User: An arginine stands out among the small alanines on the strands of this target, a DUF503 domain-containing protein from Actinomycetota.

Target: MYAAALRLEIRIPEARSLKDKRRIVKGLMGSLAGAFPVAVSEVGFQDQWQRATLGAALVAPQAGQLERIIHSVQHALRERPDIELLEVGISYLEER

Starting minibinder: MSEKEMKEKILRFAKMALEKIKKDPEDRLKFLMAFALIAKLMSDSPEFQKAFKEFGDLLNKVNDKEEPSEEEFKKAREALEKLIALAEKELSQ

How should I read the mutants?

Advisor: Every structure and binding effect here is computed, not measured. Each mutant is compared with the parent sequence, the best design so far. Replaced residues are the binder's, and the partners they touch are the target's.

User: What about isoleucine in place of Leu32, which lies against target Ala39, Val40 and Gly55 to Ala57, with tyrosine in place of Phe73, which lacks steady contact?

Advisor: The predicted effect is negative. The binder shifts, and Ile32 meets Arg7, Val43 and Gly55. Its branched shape may fit this arrangement less well, though neither replacement is tested alone.

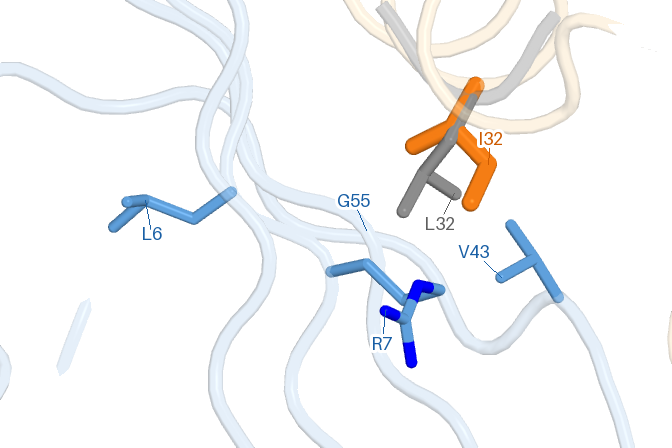
Isoleucine in place of Leu32 near target Arg7, Val43 and Gly55, with the old side chain gray, the new orange and the target blue. These views use one predicted model apiece and draw its polar contacts as dashes; the description keeps to bonds found in a majority of the models.

User: Consider tyrosine in place of both Lys9 and Phe13, serine in place of Lys65 and phenylalanine in place of Glu66. The first two touch target Met1; the others touch the loop around Gln46.

Advisor: Predicted affinity falls sharply, and no reliable complex emerges. Disturbing both patches together may be too much.

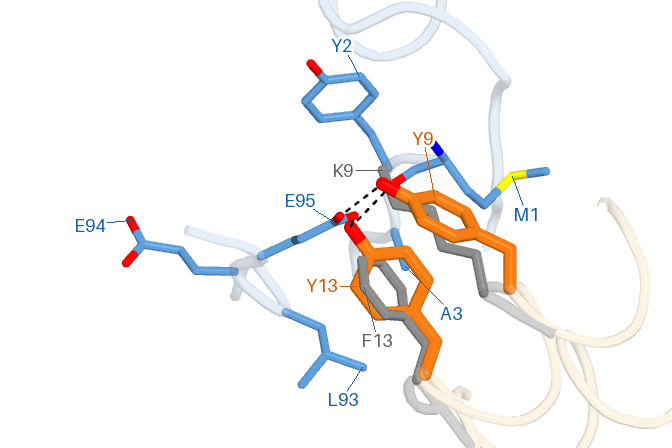
Tyrosine in place of Lys9 and Phe13, near target Met1 and Leu93.

User: Take leucine in place of Arg12, glutamate in place of Phe13 and Met33, and glycine in place of Ala36. Arg12 pairs with target Glu95, Phe13 and Met33 touch Leu93, and Ala36 touches Ala57.

Advisor: This mutant badly underperforms in silico, with its placement uncertain. It removes a salt bridge and probably forces charges onto a nonpolar surface.

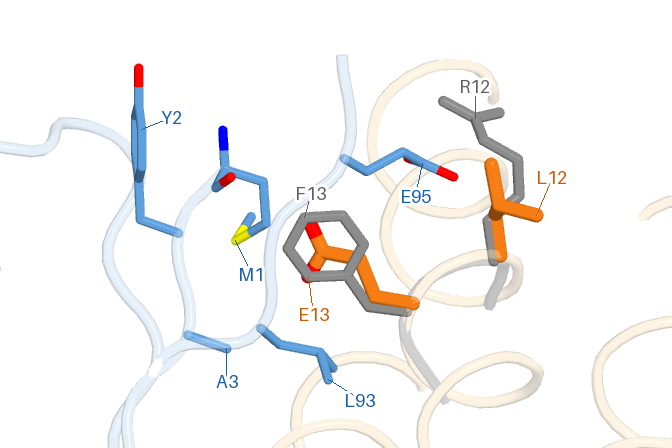
Leucine in place of Arg12 and glutamate in place of Phe13, near target Leu93 and Glu95.

User: And lysine in place of Arg12, threonine in place of Arg28, which touches target Val43, and glutamine in place of Asn63, which hydrogen-bonds to Ser41 and Gln46?

Advisor: The combination is expected to reduce affinity greatly. Lys12 keeps the salt bridge, but the binder moves, Thr28 loses steady contact and Gln63 only grazes the target. The lost hydrogen bonds may matter.

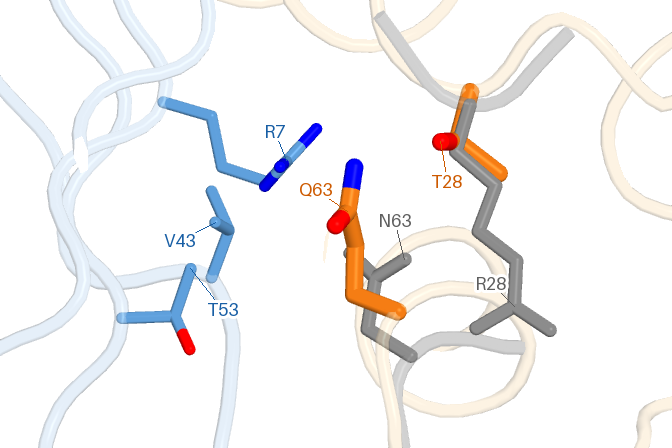
Threonine in place of Arg28 and glutamine in place of Asn63, near target Arg7, Val43 and Thr53.

User: How about leucine in place of Lys9, beside target Met1, with phenylalanine in place of Leu32 and methionine in place of Phe35, both against Ala39?

Advisor: The predicted effect is strongly negative, leaving no dependable binding arrangement. A ring at binder position 32 may crowd the sheet.

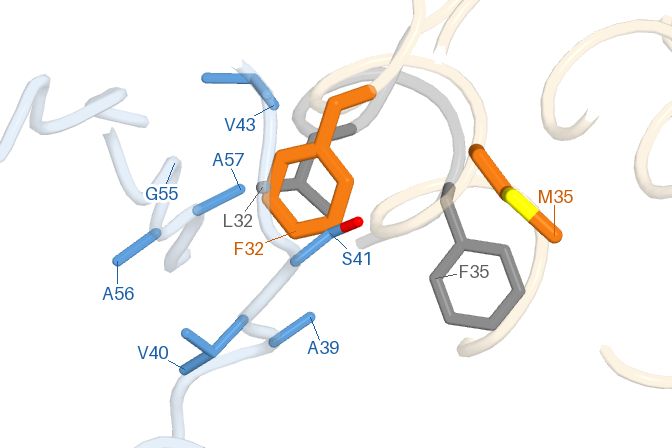
Phenylalanine in place of Leu32 and methionine in place of Phe35, near target Ala39 and Val43.

User: Try methionine in place of Leu29, valine in place of Ala36, lysine in place of Ala39 and asparagine in place of Asp64. Leu29 touches target Arg7 and Val43, and Ala36 touches Ala57; Ala39 lacks steady contact, and Asp64 brushes Gln46.

Advisor: Predicted affinity rises, making this the parent sequence. The binder shifts, and Met29 spans Ala5 to Arg7 and Gly89 to Ser91. Val36 covers target Ala39 and Gly55 to Ala57, while Lys39 and Asn64 hydrogen-bond to the backbones of Val40 and Phe45. Fuller packing and these bonds probably share the credit.

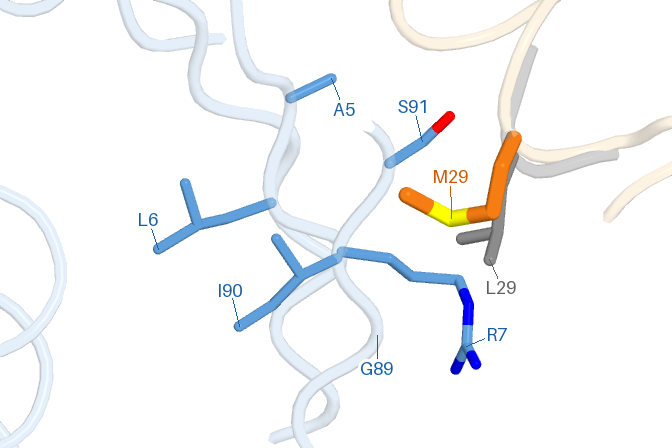
Methionine in place of Leu29, near target Ala5 to Arg7 and Gly89 to Ser91.

User: What of glutamate in place of Lys30, glycine in place of Leu32, methionine in place of Val36 and serine in place of Asn60? Lys30 and Asn60 hydrogen-bond to target Ser91 and Gln46; Leu32 and Val36 flank Gly55.

Advisor: This is predicted to diminish binding severely, with no trustworthy placement. Glycine likely sacrifices both packing and helix stability.

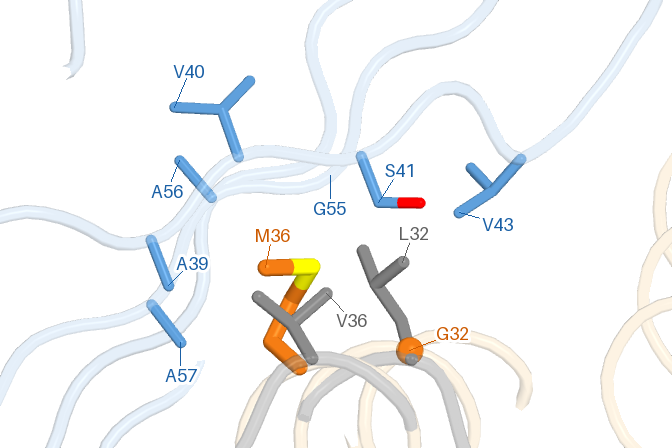
Glycine in place of Leu32 and methionine in place of Val36, near target Val43 and Gly55.

User: Suppose we put tryptophan in place of Met29, which spans two strands, and leucine in place of Asn63, now bonded to target Val43's backbone.

Advisor: Predicted affinity falls steeply. Trp29 keeps most partners but loses Leu6, and Leu63 touches Val43 without the hydrogen bond. Binder Asn64 switches from Phe45 to Val43. Both bulk and lost polarity could contribute.

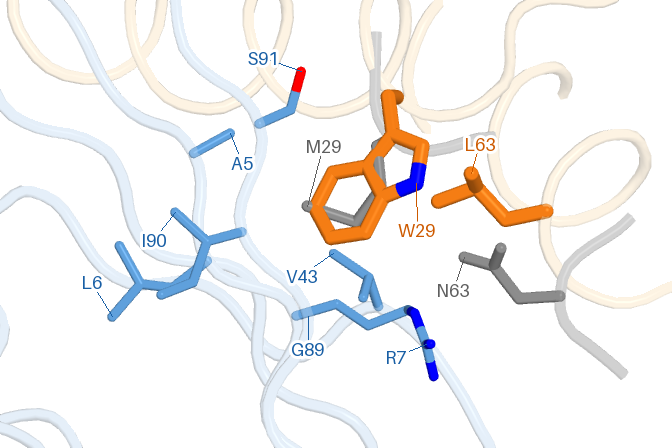
Tryptophan in place of Met29 and leucine in place of Asn63, near target Arg7, Val43 and Ser91.

User: Next is arginine in place of Lys9, histidine in place of Arg12 and leucine in place of Met29. These touch target Met1, Glu95 and the strands around Arg7, respectively.

Advisor: The mutant underperforms in silico by a wide margin. Arg9 still meets Met1, but His12 forms no salt bridge, and Leu29 misses Ala5, Leu6 and Ile90. Either loss could be responsible.

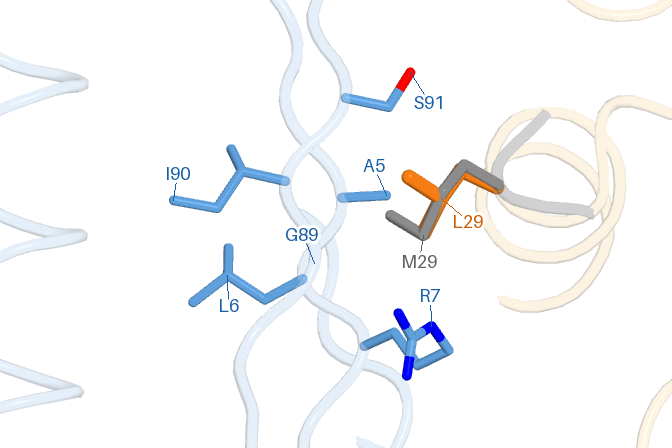
Leucine in place of Met29, near target Ala5, Arg7 and Ser91.

User: What about leucine in place of Met6 and Val36, aspartate in place of Phe13 and arginine in place of Lys30? Met6 and Phe13 touch target Val59, Val36 covers Ala57, and Lys30 bonds to Ser91.

Advisor: These are expected to reduce affinity drastically, and the modelled complex is unreliable. Aspartate seems a poor substitute for a ring covering nonpolar residues.

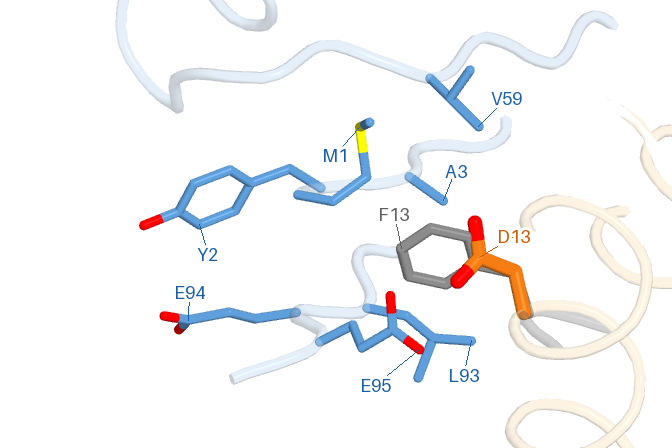
Aspartate in place of Phe13, near target Met1, Val59 and Leu93.

User: Now isoleucine in place of Leu32, currently against target Arg7, Val43 and Gly55, with methionine in place of Lys40, against Ala39?

Advisor: The pair is predicted to boost binding and is carried forward. Ile32 keeps Arg7 and Val43, Met40 keeps Ala39, and binder Phe35 and Leu59 gain Ser41 and Val43. Methionine may suit the nonpolar alanine better. Isoleucine appeared in a losing mutant earlier, so its value may depend on context.

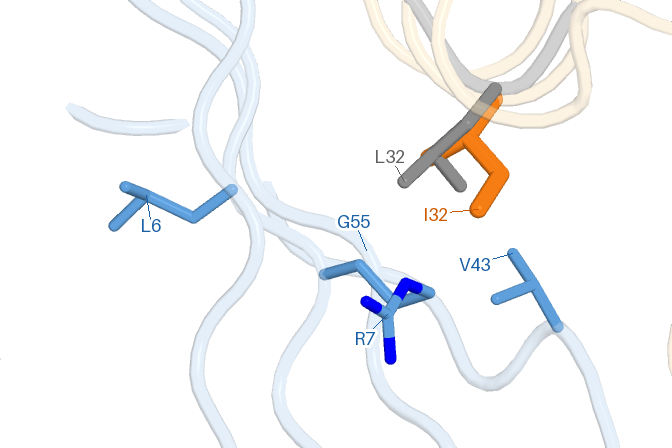
Isoleucine in place of Leu32, near target Arg7 and Val43.

User: Consider valine in place of Ile10, glutamate in place of Phe13, isoleucine in place of Met29 and aspartate in place of Asn60. The first two lie by target Val59, Met29 by Arg7, and Asn60 by Gln46.

Advisor: The predicted effect is very negative, with no convincing complex. Glu13 would sit beside the like charge of target Glu95, a plausible penalty.

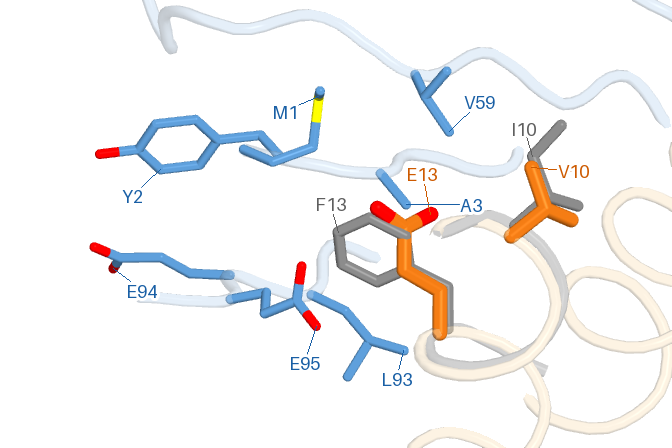
Valine in place of Ile10 and glutamate in place of Phe13, near target Val59 and Glu95.

User: And isoleucine in place of Phe13, on target Leu93, with tryptophan in place of Met29 and tyrosine in place of Ile32, both against Arg7?

Advisor: Predicted affinity falls heavily, and the binder's position is unresolved. Two large rings may crowd the sheet while Ile13 covers less of it.

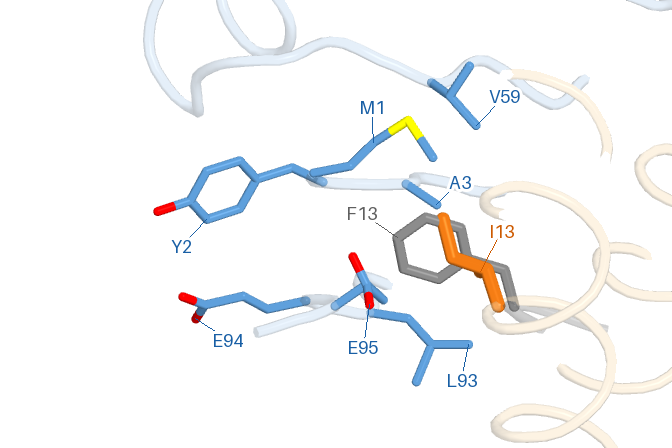
Isoleucine in place of Phe13, near target Met1, Leu93 and Glu95.

User: How about isoleucine in place of Lys30, bonded to target Ser91, and phenylalanine in place of Val36, over Gly55 to Ala57?

Advisor: This mutant greatly underperforms in silico, without a credible docking. Isoleucine cannot supply that hydrogen bond, and phenylalanine is probably too large.

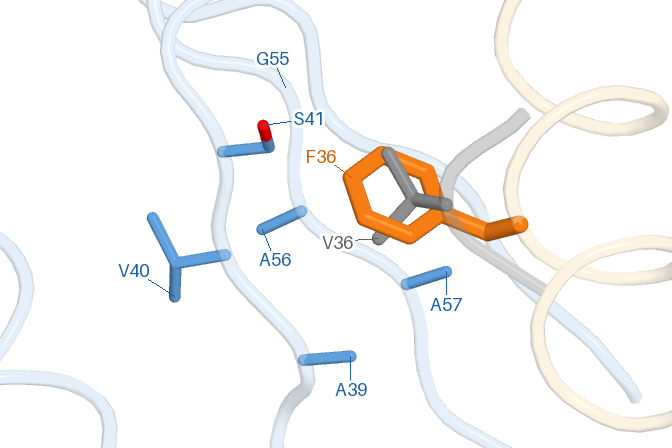
Phenylalanine in place of Val36, near target Gly55 to Ala57.

User: What about phenylalanine in place of Lys9, now salt-bridged to target Glu95, and threonine in place of that same Val36?

Advisor: Predicted affinity is essentially unchanged, so the parent sequence stays. Phe9 rests on Met1 and Glu95. Thr36, similar to valine in shape, retains much of the packing and hydrogen-bonds to Ser41, perhaps offsetting its polarity.

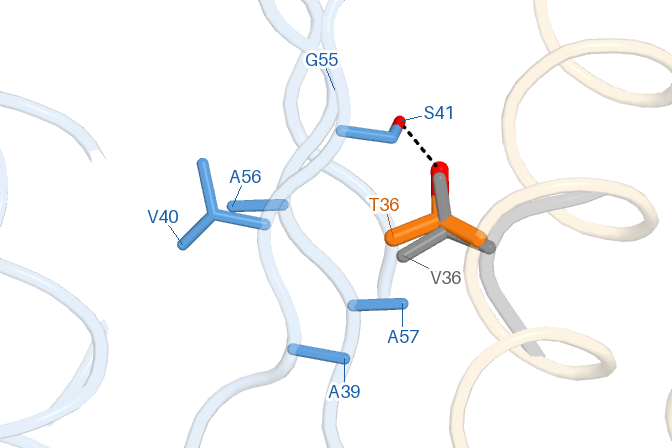
Threonine in place of Val36, near target Ser41 and Ala57.

User: Take valine in place of Lys9, tyrosine in place of Phe55 and alanine in place of Asn60. Lys9 pairs with target Glu95, Phe55 lacks steady contact, and Asn60 touches Gln46.

Advisor: The trio is expected to enhance affinity and becomes the parent sequence. Val9 meets Met1, Tyr55 still has no steady partner, and Ala60 skims Val43, Gly44 and Gln46. The contacts do not clearly explain the gain.

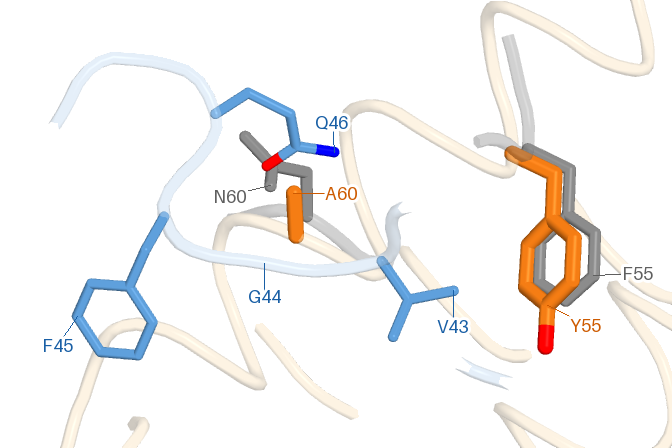
Tyrosine in place of Phe55 and alanine in place of Asn60, near target Val43 to Gln46.

User: Which design is best overall?

Advisor: That last mutant, which far outperforms the start in silico and has a confidently predicted interface: MSEKEMKEVILRFAKMALEKIKKDPEDRMKFIMAFVLIKMLMSDSPEFQKAFKEYGDLLAKVNNKEEPSEEEFKKAREALEKLIALAEKELSQ

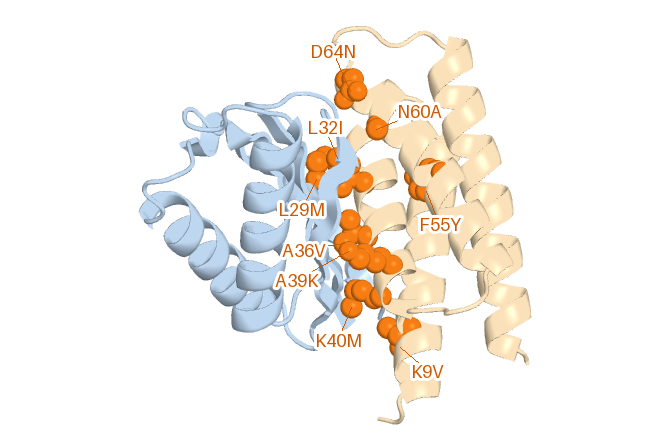
The final complex, with the target pale blue, the binder pale orange and changed side chains as orange spheres.

User: What does this target want from a binder?

Advisor: The predictions favor nonpolar side chains fitted closely to its sheet. Binder Phe13 covers target Met1, Val59 and Leu93; flexible Met29 and Met33 span the strands carrying Ala5 and Ser91; Ile32 meets Arg7 and Val43; and compact Val36 sits over Gly55 to Ala57.

Around that core, they favor a positive charge at binder position 12 for target Glu95, Lys30 for Ser91, and hydrogen bonds from Lys39, Asn63 and Asn64 to the target's backbone. They disfavor acids at binder position 13, aromatic rings at 29 and 32, and anything bulkier than valine at 36. Since every mutant combines replacements, these preferences remain inferences.